# Redesigning a Nanobody Loop Against a PqqD Family Protein

The target is a bacterial PqqD family protein.

Target sequence: METIDTILDFLRREGRLTELAVSPSGFVFDPRSGQSYTLNPTGVFFLTQLRDGGDAATAASAAAEQFGVSCALTRGAVEGFVRQLKRVLA

Starting binder, a nanobody, numbered sequentially like the target: QVQLQESGGGLVQAGGSLRLSCAASGYTSSIYETGWYRQAPGKEREFVAAITRGGGTNYADSVKGRFTISRDNAKNTVYLQMNSLKPEDTAVYYCAAEETGSGFFKYWGQGTQVTVSS

Co-folded model of the target and the binder:
């Protein structure tokens, strides 16, 4: 099982997070693949945190504060988000 | 597989109200977050509101205070109560659902037209 830190290191090394075009409504365009995606508000928040250089644990804690939910929930959500990013960007 | 069906759209005068429904069928136990988007003629589709299984809500600034998203777990249905409607709210409204906490809306309905006349 690949760790989320390993996935993030890969995505960052490949420049994948910084080259995405993201709209306020959560639309994401990947110029490398030409594909478009729609993120929910939590996904937009995670992408912003991770693009700013934050690690997954920090993003989860920030989301718990931002959305008023438990850290246990946001830790699972950020893991799911990062794995989905690899699936669609790699 | 999850299927989403919107209903409740129609023609309404400015200041009026409408209630949209998004009924989910299929593997609905996997749905974590359900949201509403809208697309007006000549504009990009935009986020309106979303609700999580835990009850957390998010609203676009343009609808905050006028729209309320809610859910009925027994019916696998999410509602969008739209009050104080304006002509600017005229759009096709789409329901979207995320499964497994991925942060991506994967499933989409076909849309329901809302027209607000002045």

Every structure here is modelled, and every verdict on binding is a computed prediction about the interface, not a measurement.

## S102A

The first mutant replaces Ser102, in the binder's CDR3, with alanine. In the baseline, which is the starting design, Ser102 packs against target Gln84.

When S102A is introduced, the complex with the target is predicted to be much weaker. The model no longer settles on a reliable placement, so no new contacts can be read. The substitution removes only a hydroxyl, which suggests that a polar group matters here. The baseline keeps Ser102.

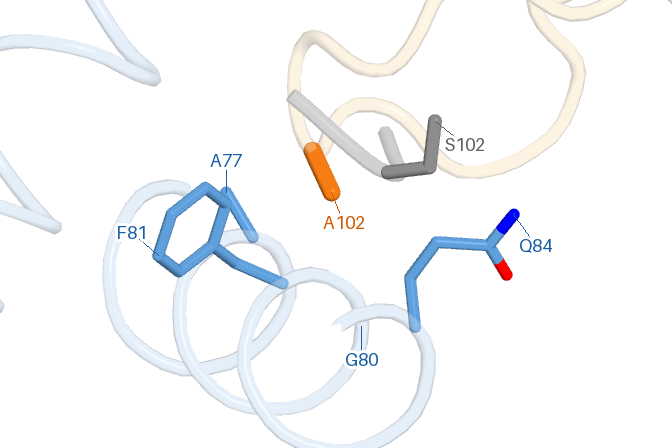
S102A in the binder, with the old side chain in gray, the new one in orange and target residues Ala77, Gly80, Phe81 and Gln84 in blue. In every panel, a dashed line is a polar contact in that particular model; the description keeps to bonds found in a majority of the models.

## Y32I

Tyr32 lies in CDR1 of the binder, where it packs against target Leu73. The substitution puts isoleucine in its place.

Y32I is predicted to weaken binding severely. Again the mutant has no dependable pose, and its contacts are unknown. Isoleucine is greasy enough to suit a leucine, so the likelier loss is tyrosine's aromatic ring or its hydroxyl. The baseline is unchanged.

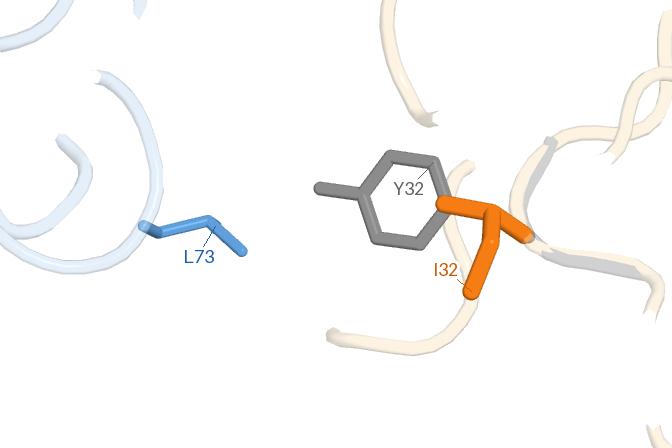
Y32I laid onto the baseline's pose, with target Leu73 drawn.

## F105L

Phe105, in CDR3, pairs backbone to backbone with target Thr38 through a hydrogen bond, and its side chain packs on target Thr38, Leu39 and Asn40. The substitution exchanges the aromatic ring for leucine.

The binder is altered by F105L. Its grip on the target is thereby tightened, by a large predicted margin. Leu105 keeps every one of those contacts, while binder residues Glu33 and Tyr37 lose some packing. The contacts therefore do not explain the gain; leucine's smaller size may simply suit the site better. F105L joins the baseline.

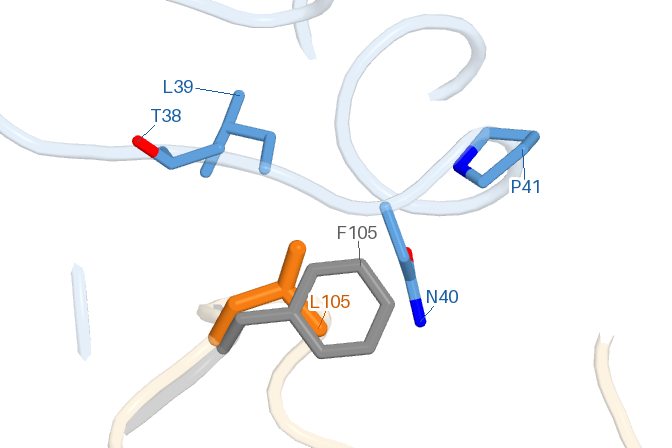
F105L in the binder, with target residues Thr38, Leu39, Asn40 and Pro41 drawn.

## L105D

The same position now receives aspartate. In the new baseline, Leu105 holds the backbone hydrogen bond with target Thr38 and packs on target Thr38, Leu39 and Asn40.

When L105D is introduced, the complex with the target is predicted to be much weaker. The modelled pose is too uncertain to show what Asp105 touches. A negative charge is probably costly where a hydrophobic side chain had packed. Leu105 remains in the baseline.

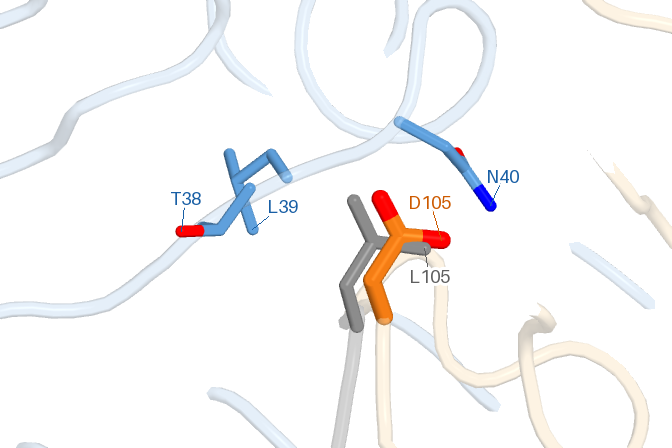
L105D in the binder, with target residues Thr38, Leu39 and Asn40 drawn.

## G103Y

Gly103, in CDR3, has no side chain to offer, but its backbone forms a hydrogen bond with the backbone of target Asn40. The substitution adds a large aromatic phenol.

G103Y is predicted to weaken binding by a wide margin. This happens despite many new contacts: Tyr103 keeps the backbone bond, packs on target Asn40, Thr42, Gly43, Phe46 and Phe81, and hydrogen-bonds to the backbone of target Ala77. Meanwhile, binder Ser102 loses Gln84, Phe104 loses Phe81 and Leu105 loses its packing on Asn40. The bulk of tyrosine probably disturbs its neighbours more than its own contacts repay. Gly103 stays.

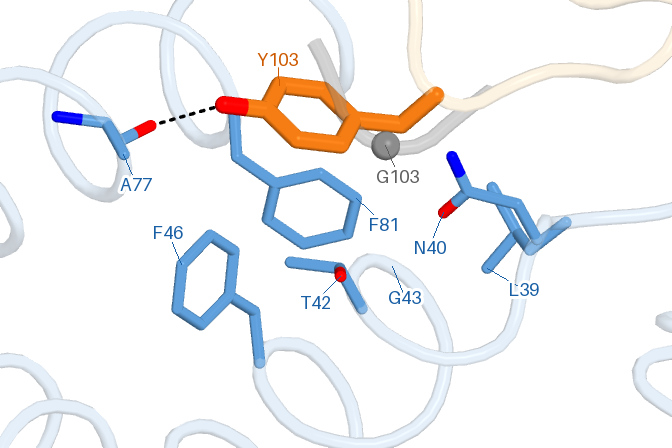
G103Y in the binder, with target residues Leu39, Asn40, Thr42, Gly43, Phe46, Ala77 and Phe81 drawn.

## S102F

Position 102 returns, this time with phenylalanine. Ser102 in the baseline packs on target Gln84.

The binder is altered by S102F. Its grip on the target is thereby loosened, according to the prediction. Phe102 packs on target Gly80 instead of Gln84, and binder Phe104 loses its contact with target Val88. A new hydrogen bond from binder Glu98 to target Asn40 does not make up the difference. A large aromatic group is likely a poor replacement for a small polar one here. The baseline is kept.

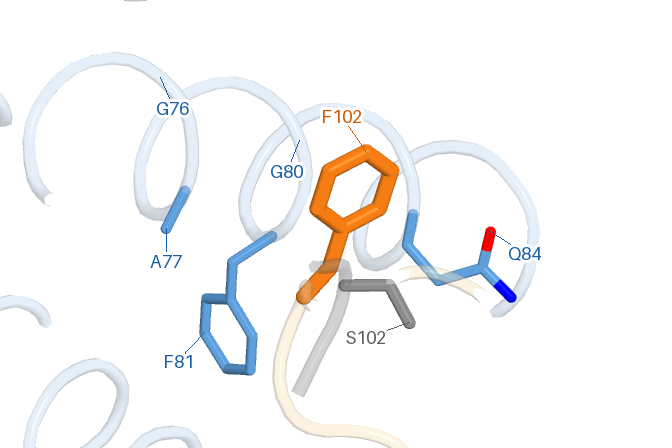
S102F in the binder, with target residues Gly76, Ala77, Gly80, Phe81 and Gln84 drawn.

## Y32S and S102F

This mutant combines S102F with a second substitution, Y32S in CDR1. In the baseline, Tyr32 makes only slight contact with target Leu73, and Ser102 packs on target Gln84.

When Y32S and S102F are introduced together, the complex with the target is predicted to be weaker. Ser32 has no lasting contact with the target, and Phe102 only grazes Gly80 and Phe81. Since S102F alone is also predicted to weaken binding, the share owed to Y32S cannot be separated. Neither change is adopted.

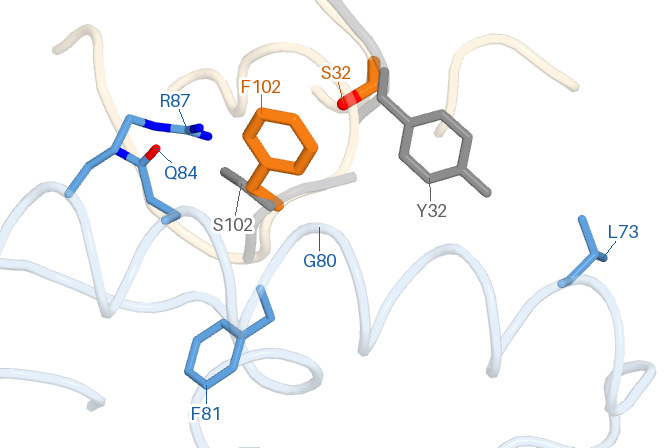
Y32S and S102F in the binder, with target residues Leu73, Gly80, Phe81, Gln84 and Arg87 drawn.

## G101F

Gly101, in CDR3, lightly brushes target Ala77 and Phe81. The substitution gives it a full aromatic side chain.

G101F is predicted to weaken binding greatly. No trustworthy pose emerges, so the contacts of Phe101 remain unknown. The jump from no side chain to a very large one is the probable trouble. The baseline retains Gly101.

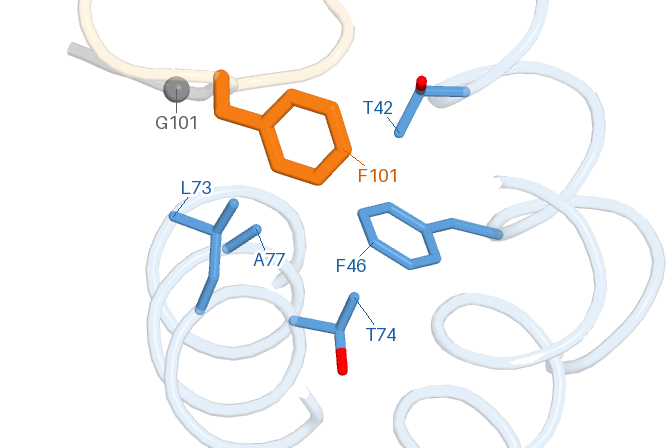
G101F in the binder, with target residues Thr42, Phe46, Leu73, Thr74 and Ala77 drawn.

## S102T and L105A

Two CDR3 positions change at once. Ser102 packs on target Gln84; Leu105 bonds through its backbone to target Thr38 and packs on target Thr38, Leu39 and Asn40.

The binder is altered by S102T and L105A. Its grip on the target is thereby greatly loosened, in the prediction. The pose is unreliable, and the two effects cannot be told apart. Alanine does offer much less hydrophobic surface than leucine, which may contribute. Both original residues stay.

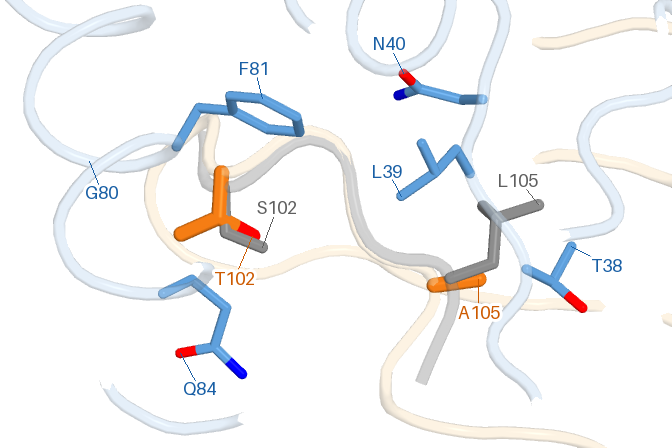
S102T and L105A in the binder, with target residues Thr38, Leu39, Asn40, Gly80, Phe81 and Gln84 drawn.

## G101N

Here Gly101, still only brushing target Ala77 and Phe81, becomes asparagine.

When G101N is introduced, the complex with the target is predicted to be tighter. Asn101 now packs on target Ala77, and binder Glu98 gains a hydrogen bond to target Asn40. Asparagine is far smaller than phenylalanine, so a modest side chain seems to be tolerated where a bulky one is not. G101N is carried forward.

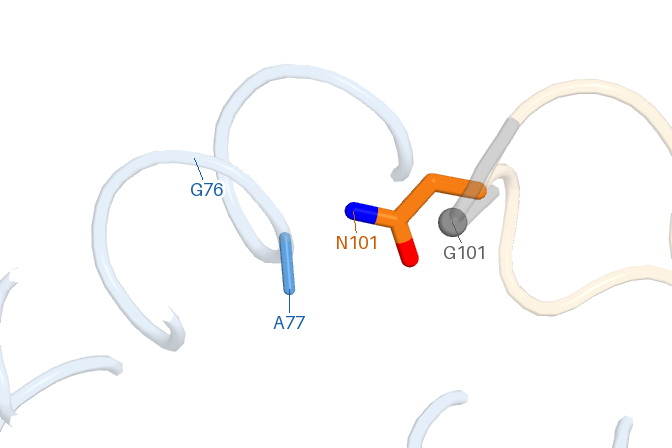
G101N in the binder, with target residues Gly76 and Ala77 drawn.

## S102I

Ser102, packed on target Gln84, is replaced by isoleucine, a branched hydrophobic residue.

S102I is predicted to weaken binding markedly. Ile102 touches more of the target than serine did, packing on Gly80, Phe81 and Gln84, but binder Phe104 loses its contacts with Leu85 and Val88. The larger side chain probably gains its contacts at its neighbour's expense. Ser102 stays in the baseline.

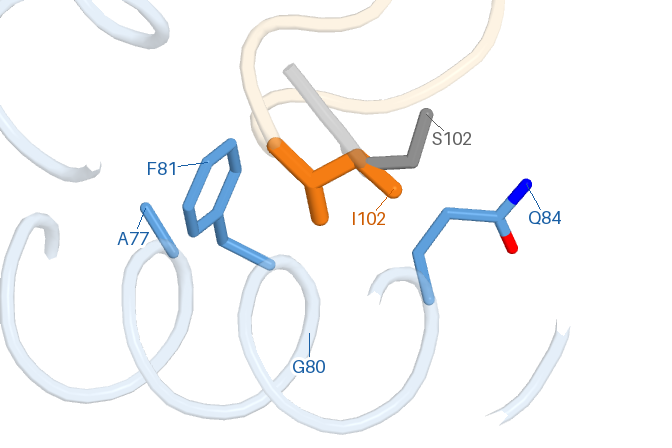
S102I in the binder, with target residues Ala77, Gly80, Phe81 and Gln84 drawn.

## F104L

Phe104, in CDR3, has the widest set of contacts in the binder: target Tyr37, Leu39, Phe81, Gln84, Leu85 and Val88. The substitution makes it leucine.

The binder is altered by F104L. Its grip on the target is thereby much loosened, as predicted from the model. Leu104 keeps only Tyr37 and Gln84. Leucine is smaller and lacks an aromatic ring, so it likely covers too little of this mostly hydrophobic patch. Phe104 is retained.

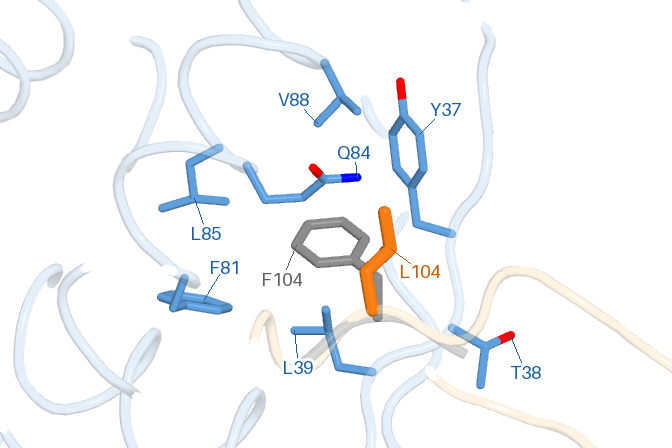
F104L in the binder, with target residues Tyr37, Thr38, Leu39, Phe81, Gln84, Leu85 and Val88 drawn.

## S102R

Arginine, long and positively charged, now takes the place of Ser102 and its packing on target Gln84.

When S102R is introduced, the complex with the target is predicted to be much weaker. Arg102 packs on target Gly80 and Gln84 and hydrogen-bonds to Gln84, yet it also sits near target Arg87. Repulsion between the two positive charges is a plausible cost. The baseline is unchanged.

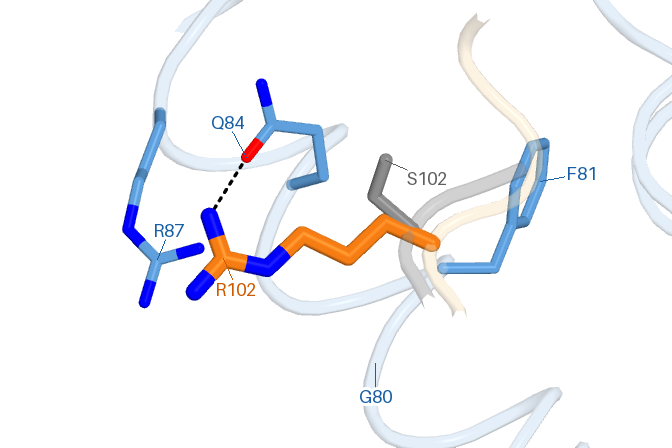
S102R in the binder, with target residues Gly80, Phe81, Gln84 and Arg87 drawn.

## G56I

Gly56 lies in CDR2 and has no lasting contact with the target. The substitution gives it a hydrophobic side chain.

G56I is predicted to improve binding. Ile56 packs on target Leu73, and this pairing of two hydrophobic side chains probably accounts for the benefit. G56I enters the baseline.

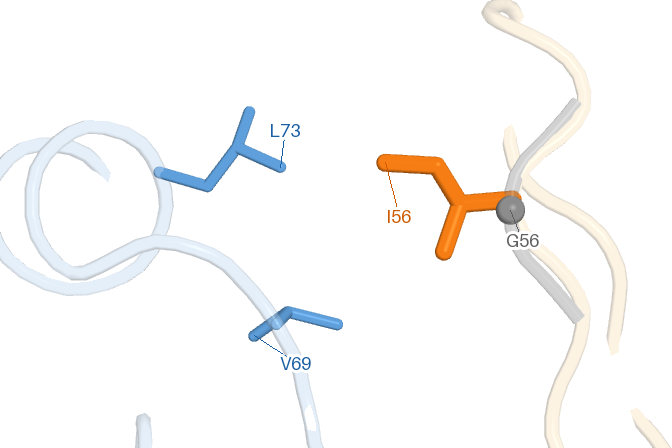
G56I in the binder, with target residues Val69 and Leu73 drawn.

## L105F

This substitution restores the starting residue at position 105, now in the company of Asn101 and Ile56. Leu105 bonds through its backbone to target Thr38 and packs on target Thr38, Leu39 and Asn40.

The binder is altered by L105F. Its grip on the target is thereby much loosened, by prediction. Phe105 keeps all of Leu105's contacts and adds target Pro41, and binder Glu33 and Tyr37 gain contacts too. The contact list thus fails to explain the result, though it agrees with F105L in favoring the smaller leucine. Leu105 stays.

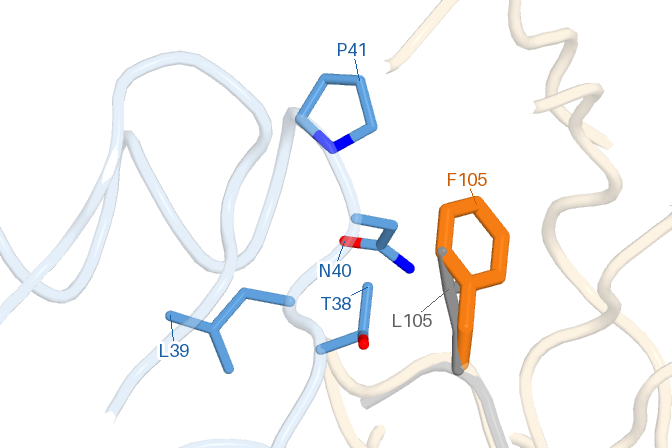
L105F in the binder, with target residues Thr38, Leu39, Asn40 and Pro41 drawn.

## T100G and K106T

The last mutant changes two CDR3 residues, Thr100 to glycine and Lys106 to threonine. Neither has a lasting contact with the target in the baseline.

When T100G and K106T are introduced, the complex with the target is predicted to be tighter. Gly100 and Thr106 do not touch the target either, so the contacts offer no explanation, and the pair cannot be divided into separate effects. Both are carried forward.

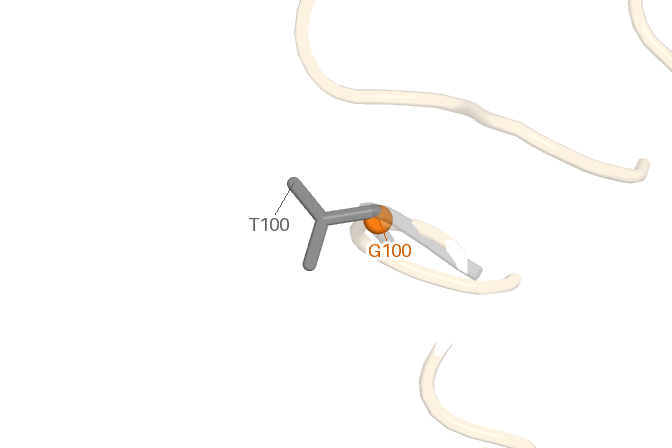
T100G in the binder, with no target residue close enough to be drawn.

## The Final Design

The best design overall carries F105L, G101N, G56I, T100G and K106T, and is predicted to bind much more tightly than the start.

Final binder sequence: QVQLQESGGGLVQAGGSLRLSCAASGYTSSIYETGWYRQAPGKEREFVAAITRGGITNYADSVKGRFTISRDNAKNTVYLQMNSLKPEDTAVYYCAAEEGNSGFLTYWGQGTQVTVSS

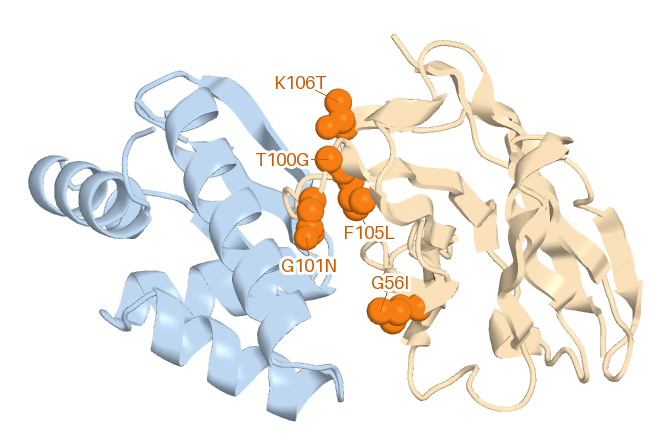
The whole final complex, with the target in pale blue, the binder in pale orange and the side chains that differ from the start as orange spheres.

## What This Target Wants from a Binder

The predictions favor a binder that leads with CDR3. Position 104 needs a large aromatic side chain to cover the target's patch from Tyr37 to Val88; leucine covers less. Position 105 favors leucine beside target Thr38, Leu39 and Asn40: phenylalanine fares worse in both comparisons, and aspartate does badly. Alanine there was tried only alongside S102T, so its own effect is open.

Position 102 favors serine. Alanine, phenylalanine, isoleucine and arginine are each predicted to be worse, while threonine was never tested alone. Glycine suits position 103, where tyrosine displaces its neighbours' contacts. Position 101 accepts asparagine but not phenylalanine.

Outside CDR3, isoleucine at position 56 is favored, although its contact with target Leu73 is not among the confident ones in the final model. Tyrosine at position 32 is preferred to isoleucine. The paired changes at 100 and 106 help together, for reasons the contacts do not show.

Above all, the predictions advise against counting contacts alone: bulky substitutions at 102, 103 and 105 add new ones and still fare worse.